# Fitting an antibody Fv to a TusC homolog

This site on the TusC homolog of Haemophilus influenzae posed a mixed chemical problem: exposed leucines and a tyrosine lay among acidic and basic side chains. A binder had to cover the greasy surface without burying charges unpartnered. All structures and outcomes here were computed, and experiments might show something different.

Target: MKIAFLFRTSPHGTSISREGLDAILAATAFCEPNDIGIFFIDDGVLNLIDNQQPEIIQQKDFIRTFKLLDLYDVEQRFICTASLQKFKLDNRELILSCEKIDRSLLLEKLNQAGKLFTF

Starting Fv: VH: EVQLVESGGGLVQPGGSLKLSCAASGFTFSDYKMNWVRQAPGKGLEWVARIDPKSDRYDTYYADSVKDRFTISRDDSKNTAYLQMNNLKTEDTAVYYCARTLGRGSLNLAYWGQGTLVTVSS VL: QTVVTQEPSLTVSPGGTVTLTCGSSTGALTNRDRVNWVQQKPGQAPRGLIGSTTNRFSGTPARFSGSLLGGKAALTLSGVQPEDEAEYYCLLLGVDYSVFGGGTKLTVL

Computed backbone of the complex, before any changes:
């Protein structure tokens, strides 16, 4: 894994998660898909939860953007189980398929990355 | 070994209905997107529909030619995808293939079944 | 309504080189587009060859290569074998729907 993209902050009230997605899509122009990993930890797990707030139109655009990862074969997607449990979301349906792993394994994978971008 | 086996084809009159099945084995079915593709006799391939796995909310997608008449579905406990075809027309006559994507995060059609023939004729 | 266009037929001699193309009615294909190439021999089910424009699937002979060429996706066969006689489809991938081209019948003479 050459590049890791870590989402650790909530999507609410900011463009940081959109910026992270745009960075991933840009990376597909110069990296093989299997060299890219996407990670969700802490408040970042909220990026993958379907939301009933008034910003539903913005959430639909966000979901469509995450589905673009399938067009570009970015399959290495990981989400922290402890972070999901902290928000009582461990049984919740995610808007994007991710491998659920414990925090120690997630950090271990991040340490193996050549470059890390945090959002 | 990935295997996909279509069934449920047959002869049906215009306006009729038919339900196709795609029985899957050799992989974790519940993790993968599943597709239907058809081929009219002597014609090319036409993409028909896709259903995403549970982890992607079971979202469904259809070609305009079948939208509102066909419904793709899946039963992960039976490792089976389905295509419910309603209000069939003679132009729906084709061999229907199911296809699995290359990987969990891919739209590329890598693995194909042998197909099942649907004939819509008076 | 997107239309994907391929040459209807091409002929190549054994050992020769041929390039099949795949174009879109919506404009030139770029490195942001993804094309899946599928082979179908007479009387057989389709088989995937190349994904995401350039990625050879396991079991695809090295003589097959995928690329972008002049705003179109291209499938190049170098050192064509008699068993390569088949119909070749490109599939323009999309999140909401995917579109097959009309197919190219490759004759090896």

Numbering is sequential along each chain, not Kabat or IMGT. Binder residues are labelled heavy-chain or light-chain, and unlabelled residues are the target's. The parent means the best design so far.

## Heavy-chain Leu107Glu

This CDR-H3 leucine rested against the target's helical Asp70 and Leu71. With glutamate in place, predicted binding fell sharply. No reliable pose emerged, plausibly because an acid had replaced a hydrophobic contact beside Asp70.

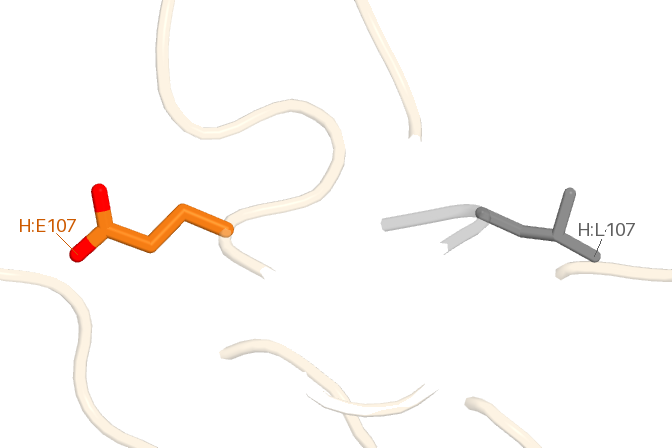
Heavy-chain Leu107Glu, with the old binder overlaid on the new pose; close-ups show old side chains gray, new ones orange and any nearby target residues blue. In every panel, a dashed line is a polar contact in that particular model; the discussion ignores those that don't recur across predictions.

## Light-chain Arg32Phe

This CDR-L1 arginine hydrogen-bonded to Thr28 and the Leu25 backbone, while its own backbone bonded to Tyr72. The phenylalanine variant was expected to bind about as well as the parent, which stayed. The Tyr72 bond survived, and new packing against Ala29 perhaps offset the lost bonds.

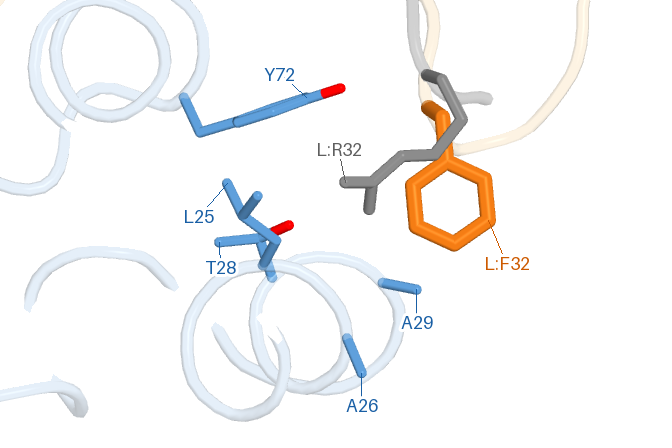
Light-chain Arg32Phe with target Leu25, Thr28, Ala29 and Tyr72.

## Heavy-chain Leu107Ile

Isoleucine replaced the leucine covering Asp70 and Leu71. Once it was introduced, modelled binding weakened. Only the Leu71 contact remained, suggesting that shape mattered as well as hydrophobicity.

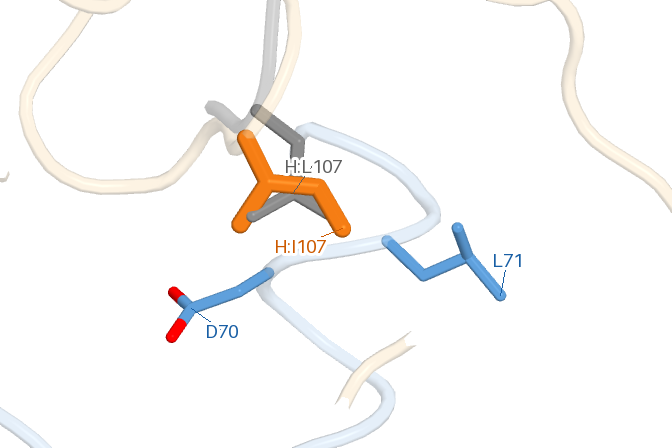
Heavy-chain Leu107Ile with target Asp70 and Leu71.

## Heavy-chain Leu107Lys

The same leucine over Asp70 and Leu71 became lysine. Set against the parent, its predicted binding was far inferior, with no dependable pose. Both charges had now fared badly, probably because Leu71 needed a nonpolar neighbor.

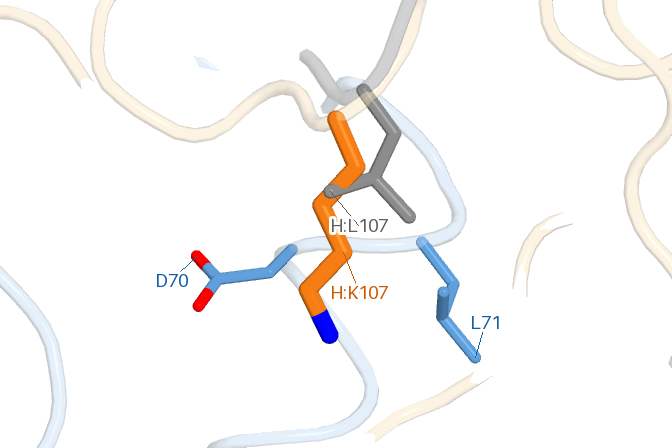
Heavy-chain Leu107Lys with target Asp70 and Leu71.

## Heavy-chain Asp56Thr

This CDR-H2 aspartate bonded to the Ser97 backbone but sat near the like-charged Asp70. Judged against the parent, the threonine variant's computed hold was neither firmer nor looser, and it was dropped. Threonine touched Ile95, Leu96 and Ser97, apparently trading a hydrogen bond for packing and less repulsion.

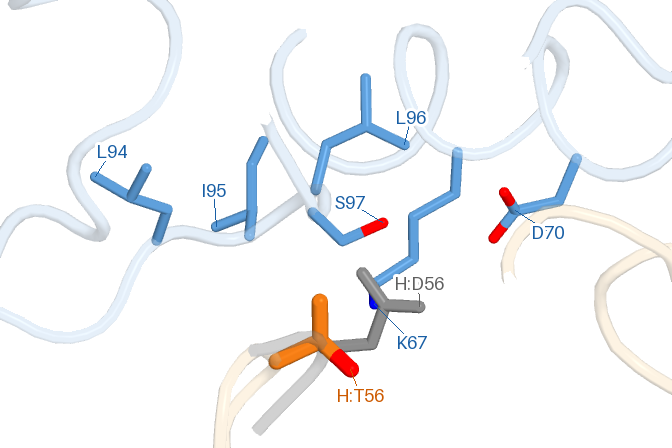
Heavy-chain Asp56Thr with target Asp70, Ile95, Leu96 and Ser97.

## Heavy-chain Ser106Phe

This CDR-H3 serine hydrogen-bonded to Asp73. The prediction for phenylalanine was a large loss. The complex could not be modelled confidently, perhaps because the ring lacked room.

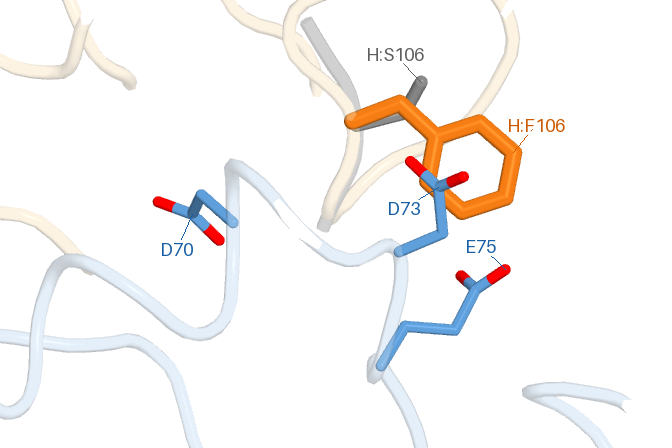
Heavy-chain Ser106Phe with target Asp70, Asp73 and Glu75.

## Heavy-chain Asp52Tyr

This CDR-H2 aspartate formed a salt bridge with Lys67. With tyrosine in place, predicted binding rose, and this design became the parent. The ring lay against Lys67, as heavy-chain Asp59 and Tyr61 now did. Enclosing the lysine's hydrocarbon stem likely helped, while heavy-chain Asp59 still paired its charge.

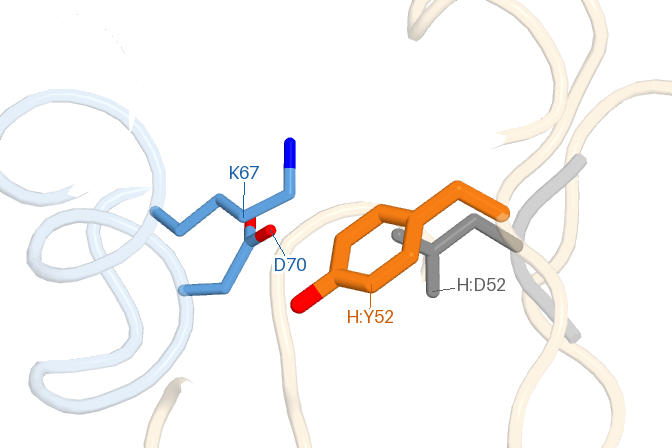
Heavy-chain Asp52Tyr with target Lys67 and Asp70.

## Heavy-chain Asp59Gln

This CDR-H2 aspartate supplied the remaining salt bridge to Lys67. The glutamine variant was expected to bind much less tightly than the parent. It offered Lys67 a neutral hydrogen bond instead. Heavy-chain Asp56 picked up a bridge to that lysine, so the acid's exact placement seemed to matter.

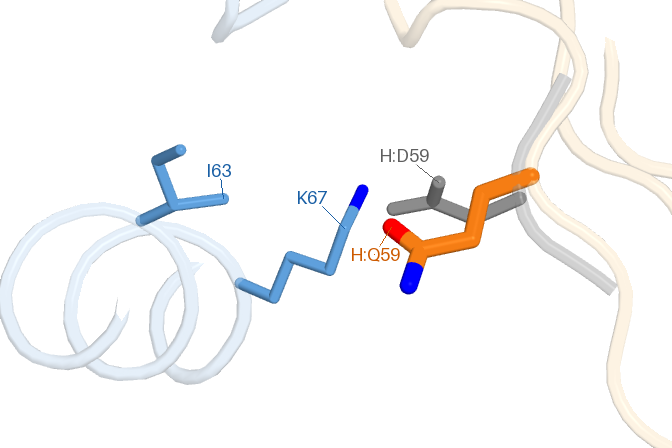
Heavy-chain Asp59Gln with target Ile63 and Lys67.

## Heavy-chain Asp56Phe and Arg104His, light-chain Arg34Leu and Asp96Trp

Heavy-chain Asp56 lay near Asp70, and the heavy-chain Arg104 backbone bonded to Glu75. Light-chain Arg34 covered Leu71 and Tyr72, while light-chain Asp96 paired with Arg64. When all four changes were introduced, modelled binding weakened greatly. No trustworthy pose resulted, and no single change could be blamed.

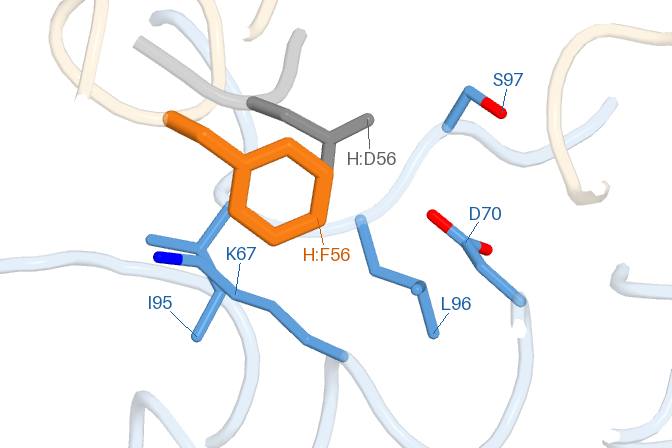
Heavy-chain Asp56Phe with target Lys67, Asp70 and Ile95 to Ser97.

## Heavy-chain Gly105His

This CDR-H3 glycine only grazed the surface around Asp70, Glu75 and Arg77. Set against the parent, the histidine variant's predicted binding was slightly superior, and it was carried forward. The ring reached Glu75, Arg77 and Ser97, probably filling unused space.

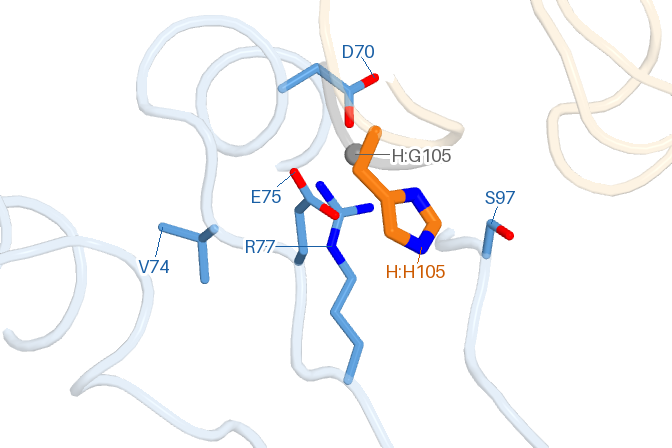
Heavy-chain Gly105His with target Glu75, Arg77 and Ser97.

## Heavy-chain Asp59Trp

Tryptophan replaced the aspartate that touched Lys67 and paired its charge. Judged against the parent, the computed hold was looser. The indole contacted Ile63 and Lys67, but heavy-chain Tyr52 lost its Lys67 packing. As with glutamine, removing the charge was the likely cost.

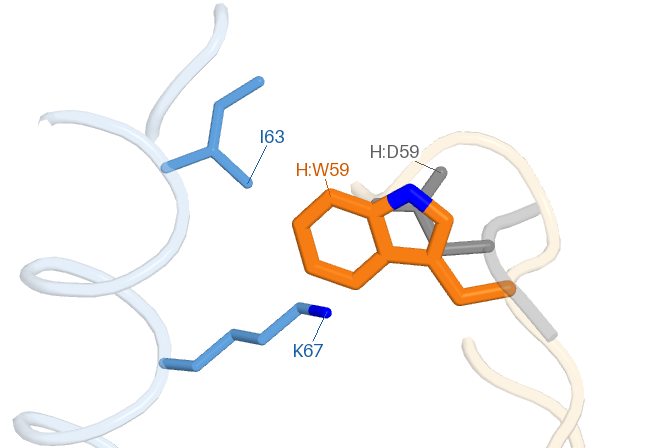
Heavy-chain Asp59Trp with target Ile63 and Lys67.

## Heavy-chain His105Arg

The histidine lay against Glu75, Arg77 and Ser97. The prediction for arginine was essentially no change, so histidine stayed. Arginine touched Glu75, Arg77 and Cys98 and bonded to the Glu75 backbone, gains perhaps cancelled by repulsion from Arg77.

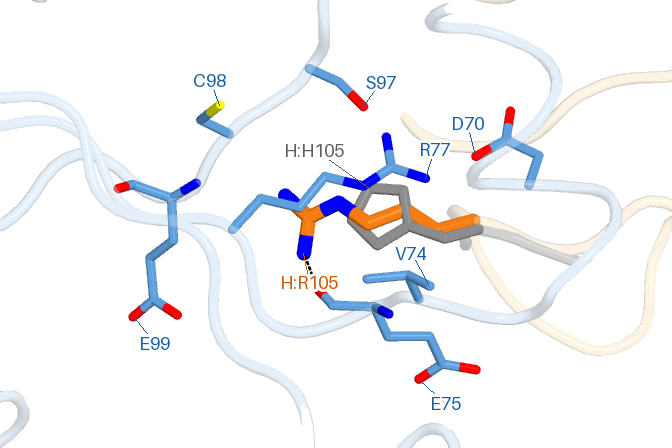
Heavy-chain His105Arg with target Glu75, Arg77 and Cys98.

## Heavy-chain Ser55Gln

This CDR-H2 serine hydrogen-bonded to Ser97. With glutamine in place, predicted binding stayed level, and the parent was kept. Packing against Ser97 replaced the bond, apparently an even exchange.

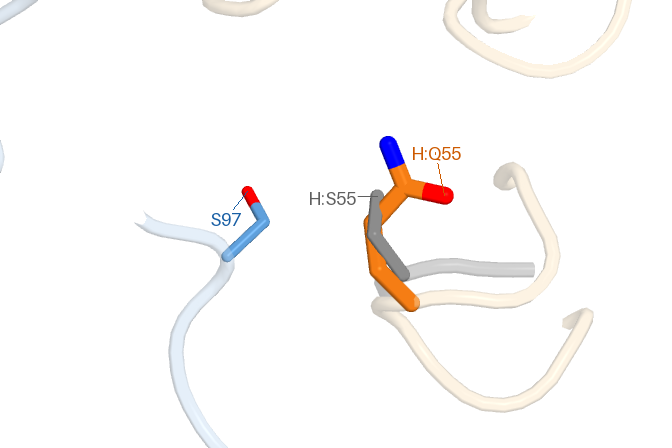
Heavy-chain Ser55Gln with target Ser97.

## Heavy-chain Lys33Leu, Asp56Met and His105Arg, light-chain Arg32Thr

Heavy-chain Lys33, in CDR-H1, salt-bridged Asp70, with heavy-chain Asp56 nearby. Heavy-chain His105 met Glu75, Arg77 and Ser97, and light-chain Arg32 engaged Leu25, Thr28, Ala29 and Tyr72. The combined variant was expected to bind far less tightly than the parent. Its pose was uncertain. Losing the Asp70 bridge was one possible cause, though never tested alone.

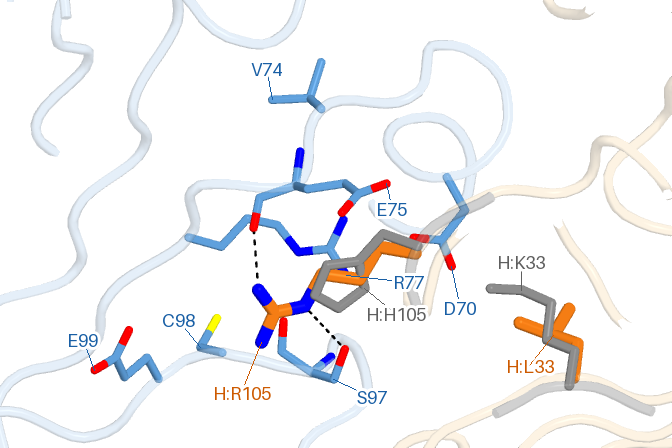
Heavy-chain His105Arg and Lys33Leu with target Asp70, Glu75 and Arg77.

## Heavy-chain His105Lys

Lysine replaced the histidine beside Glu75, Arg77 and Ser97. Once it was introduced, modelled binding weakened. Like arginine, it bonded to the Glu75 backbone and brought positive charge near Arg77, so repulsion alone could not explain the difference. Its narrower tip, which missed Cys98, may have compensated less.

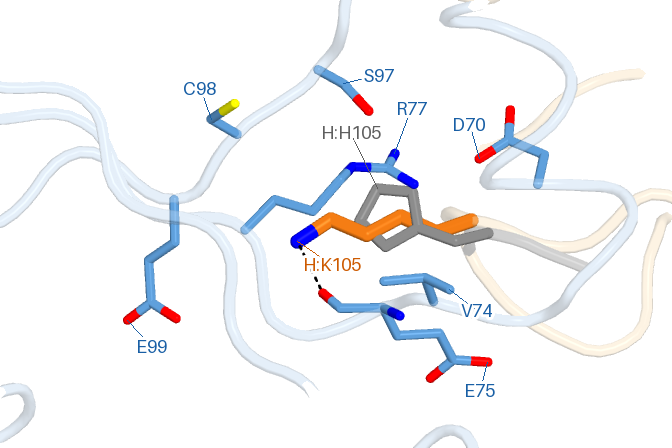
Heavy-chain His105Lys with target Glu75, Arg77 and Cys98.

## Heavy-chain Lys54Arg

This CDR-H2 lysine only brushed Glu93. Set against the parent, the arginine variant's predicted binding was indistinguishable, and it was not kept. Its contact was equally marginal, suggesting a peripheral position.

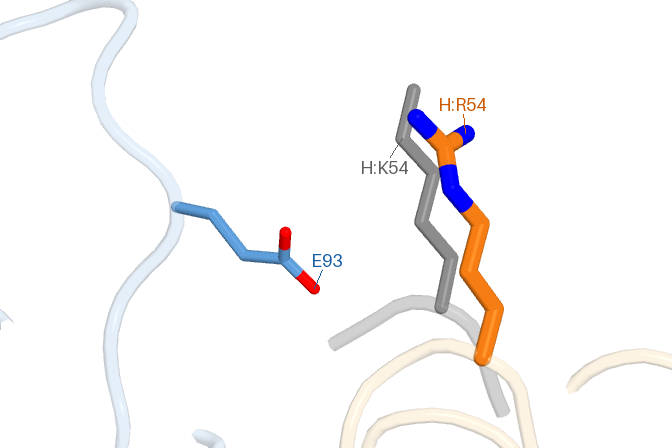
Heavy-chain Lys54Arg with target Glu93.

## Light-chain Arg32Thr

The arginine bonded to Leu25 and Thr28 and leaned on Ala29 and Tyr72. Judged against the parent, the threonine variant's computed hold was looser. Only its backbone bond to Tyr72 remained. Since phenylalanine had been tolerated earlier, reach probably mattered more than charge.

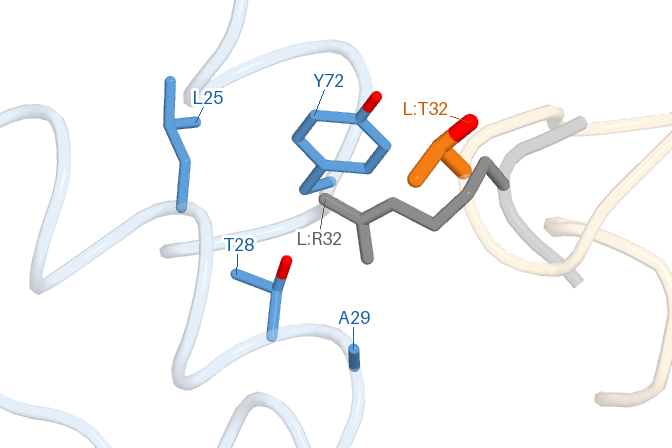
Light-chain Arg32Thr with target Leu25, Thr28, Ala29 and Tyr72.

## Heavy-chain Tyr52Lys, Ser55Arg and Asn108His, light-chain Arg34Leu

Heavy-chain Tyr52 rested on Lys67, heavy-chain Ser55 bonded to Ser97, and heavy-chain Asn108 skimmed Asp73. Light-chain Arg34 covered Leu71 and Tyr72. The prediction for this set was a large loss, without a credible pose. A lysine facing Lys67 or reduced cover over Leu71 could have contributed, but neither was isolated.

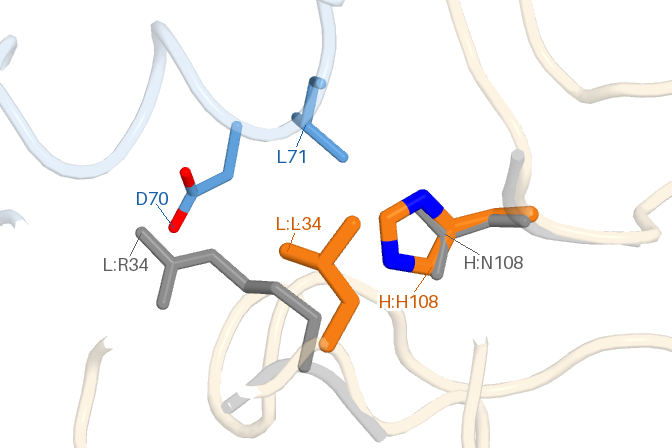
Light-chain Arg34Leu and heavy-chain Asn108His with target Asp70 and Leu71, the old binder overlaid on the new pose.

## Heavy-chain Tyr52Asp, Asp56Glu, Gly103Ser and His105Ser

Heavy-chain Tyr52 touched Lys67, and heavy-chain Asp56 sat near Asp70. In CDR-H3, heavy-chain Gly103 had no stable contact, while heavy-chain His105 met Glu75, Arg77 and Ser97. With all four changes in place, predicted binding rose, and this design became the parent.

The restored aspartate paired with Lys67 again. The glutamate, though still near Asp70, bridged both Lys67 and Arg77, lay along Ile95 to Ser97, and bonded to the Ser97 side chain and backbone. Heavy-chain Ser103 bonded to Glu75, and heavy-chain Ser105 touched Glu75 and bonded to Arg77. Light-chain Arg32 lost its Leu25 and Thr28 bonds. The wider polar network probably outweighed that loss, but the credit belonged to the whole set.

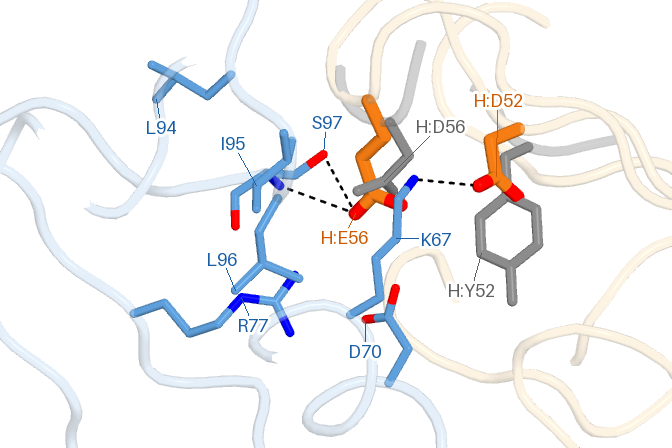
Heavy-chain Asp56Glu and Tyr52Asp with target Lys67, Asp70, Arg77 and Ser97.

## What the predictions favored

That last design was the best overall, predicted to bind far better than the start, with a moderately confident interface. Its net changes were heavy-chain Asp56Glu, Gly103Ser and Gly105Ser.

Final Fv: VH: EVQLVESGGGLVQPGGSLKLSCAASGFTFSDYKMNWVRQAPGKGLEWVARIDPKSERYDTYYADSVKDRFTISRDDSKNTAYLQMNNLKTEDTAVYYCARTLSRSSLNLAYWGQGTLVTVSS VL: QTVVTQEPSLTVSPGGTVTLTCGSSTGALTNRDRVNWVQQKPGQAPRGLIGSTTNRFSGTPARFSGSLLGGKAALTLSGVQPEDEAEYYCLLLGVDYSVFGGGTKLTVL

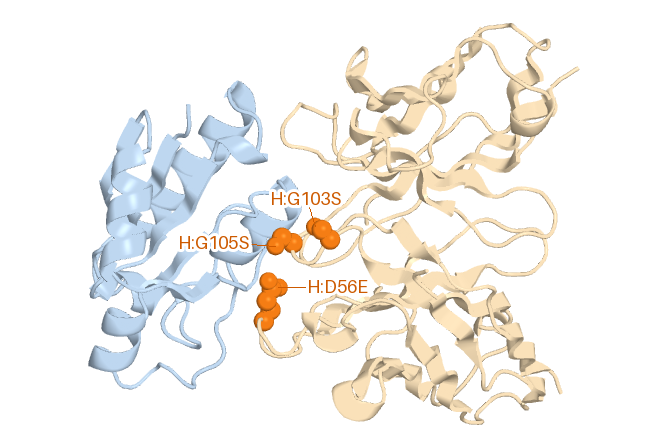
The final complex, with the target pale blue, the binder pale orange and side chains differing from the start as orange spheres.

The predictions favored leucine at heavy-chain 107 over Asp70 and Leu71, and an acid at heavy-chain 59 facing Lys67. Heavy-chain 52 could meet that lysine with tyrosine or aspartate, depending on its neighbors. Glutamate at heavy-chain 56 and serines at heavy-chain 103 and 105 were favored as a group, linking Lys67, Glu75, Arg77 and Ser97. Light-chain 32 preferred a large side chain. Heavy-chain Lys33 on Asp70 and light-chain Arg34 over Leu71 and Tyr72 looked worth keeping, though they were changed only in combinations.

The changes to avoid, by these predictions, were charge or beta-branching at heavy-chain 107, a bulky ring at heavy-chain 106, lysine at heavy-chain 105, a short side chain at light-chain 32, and loss of the acid at heavy-chain 59.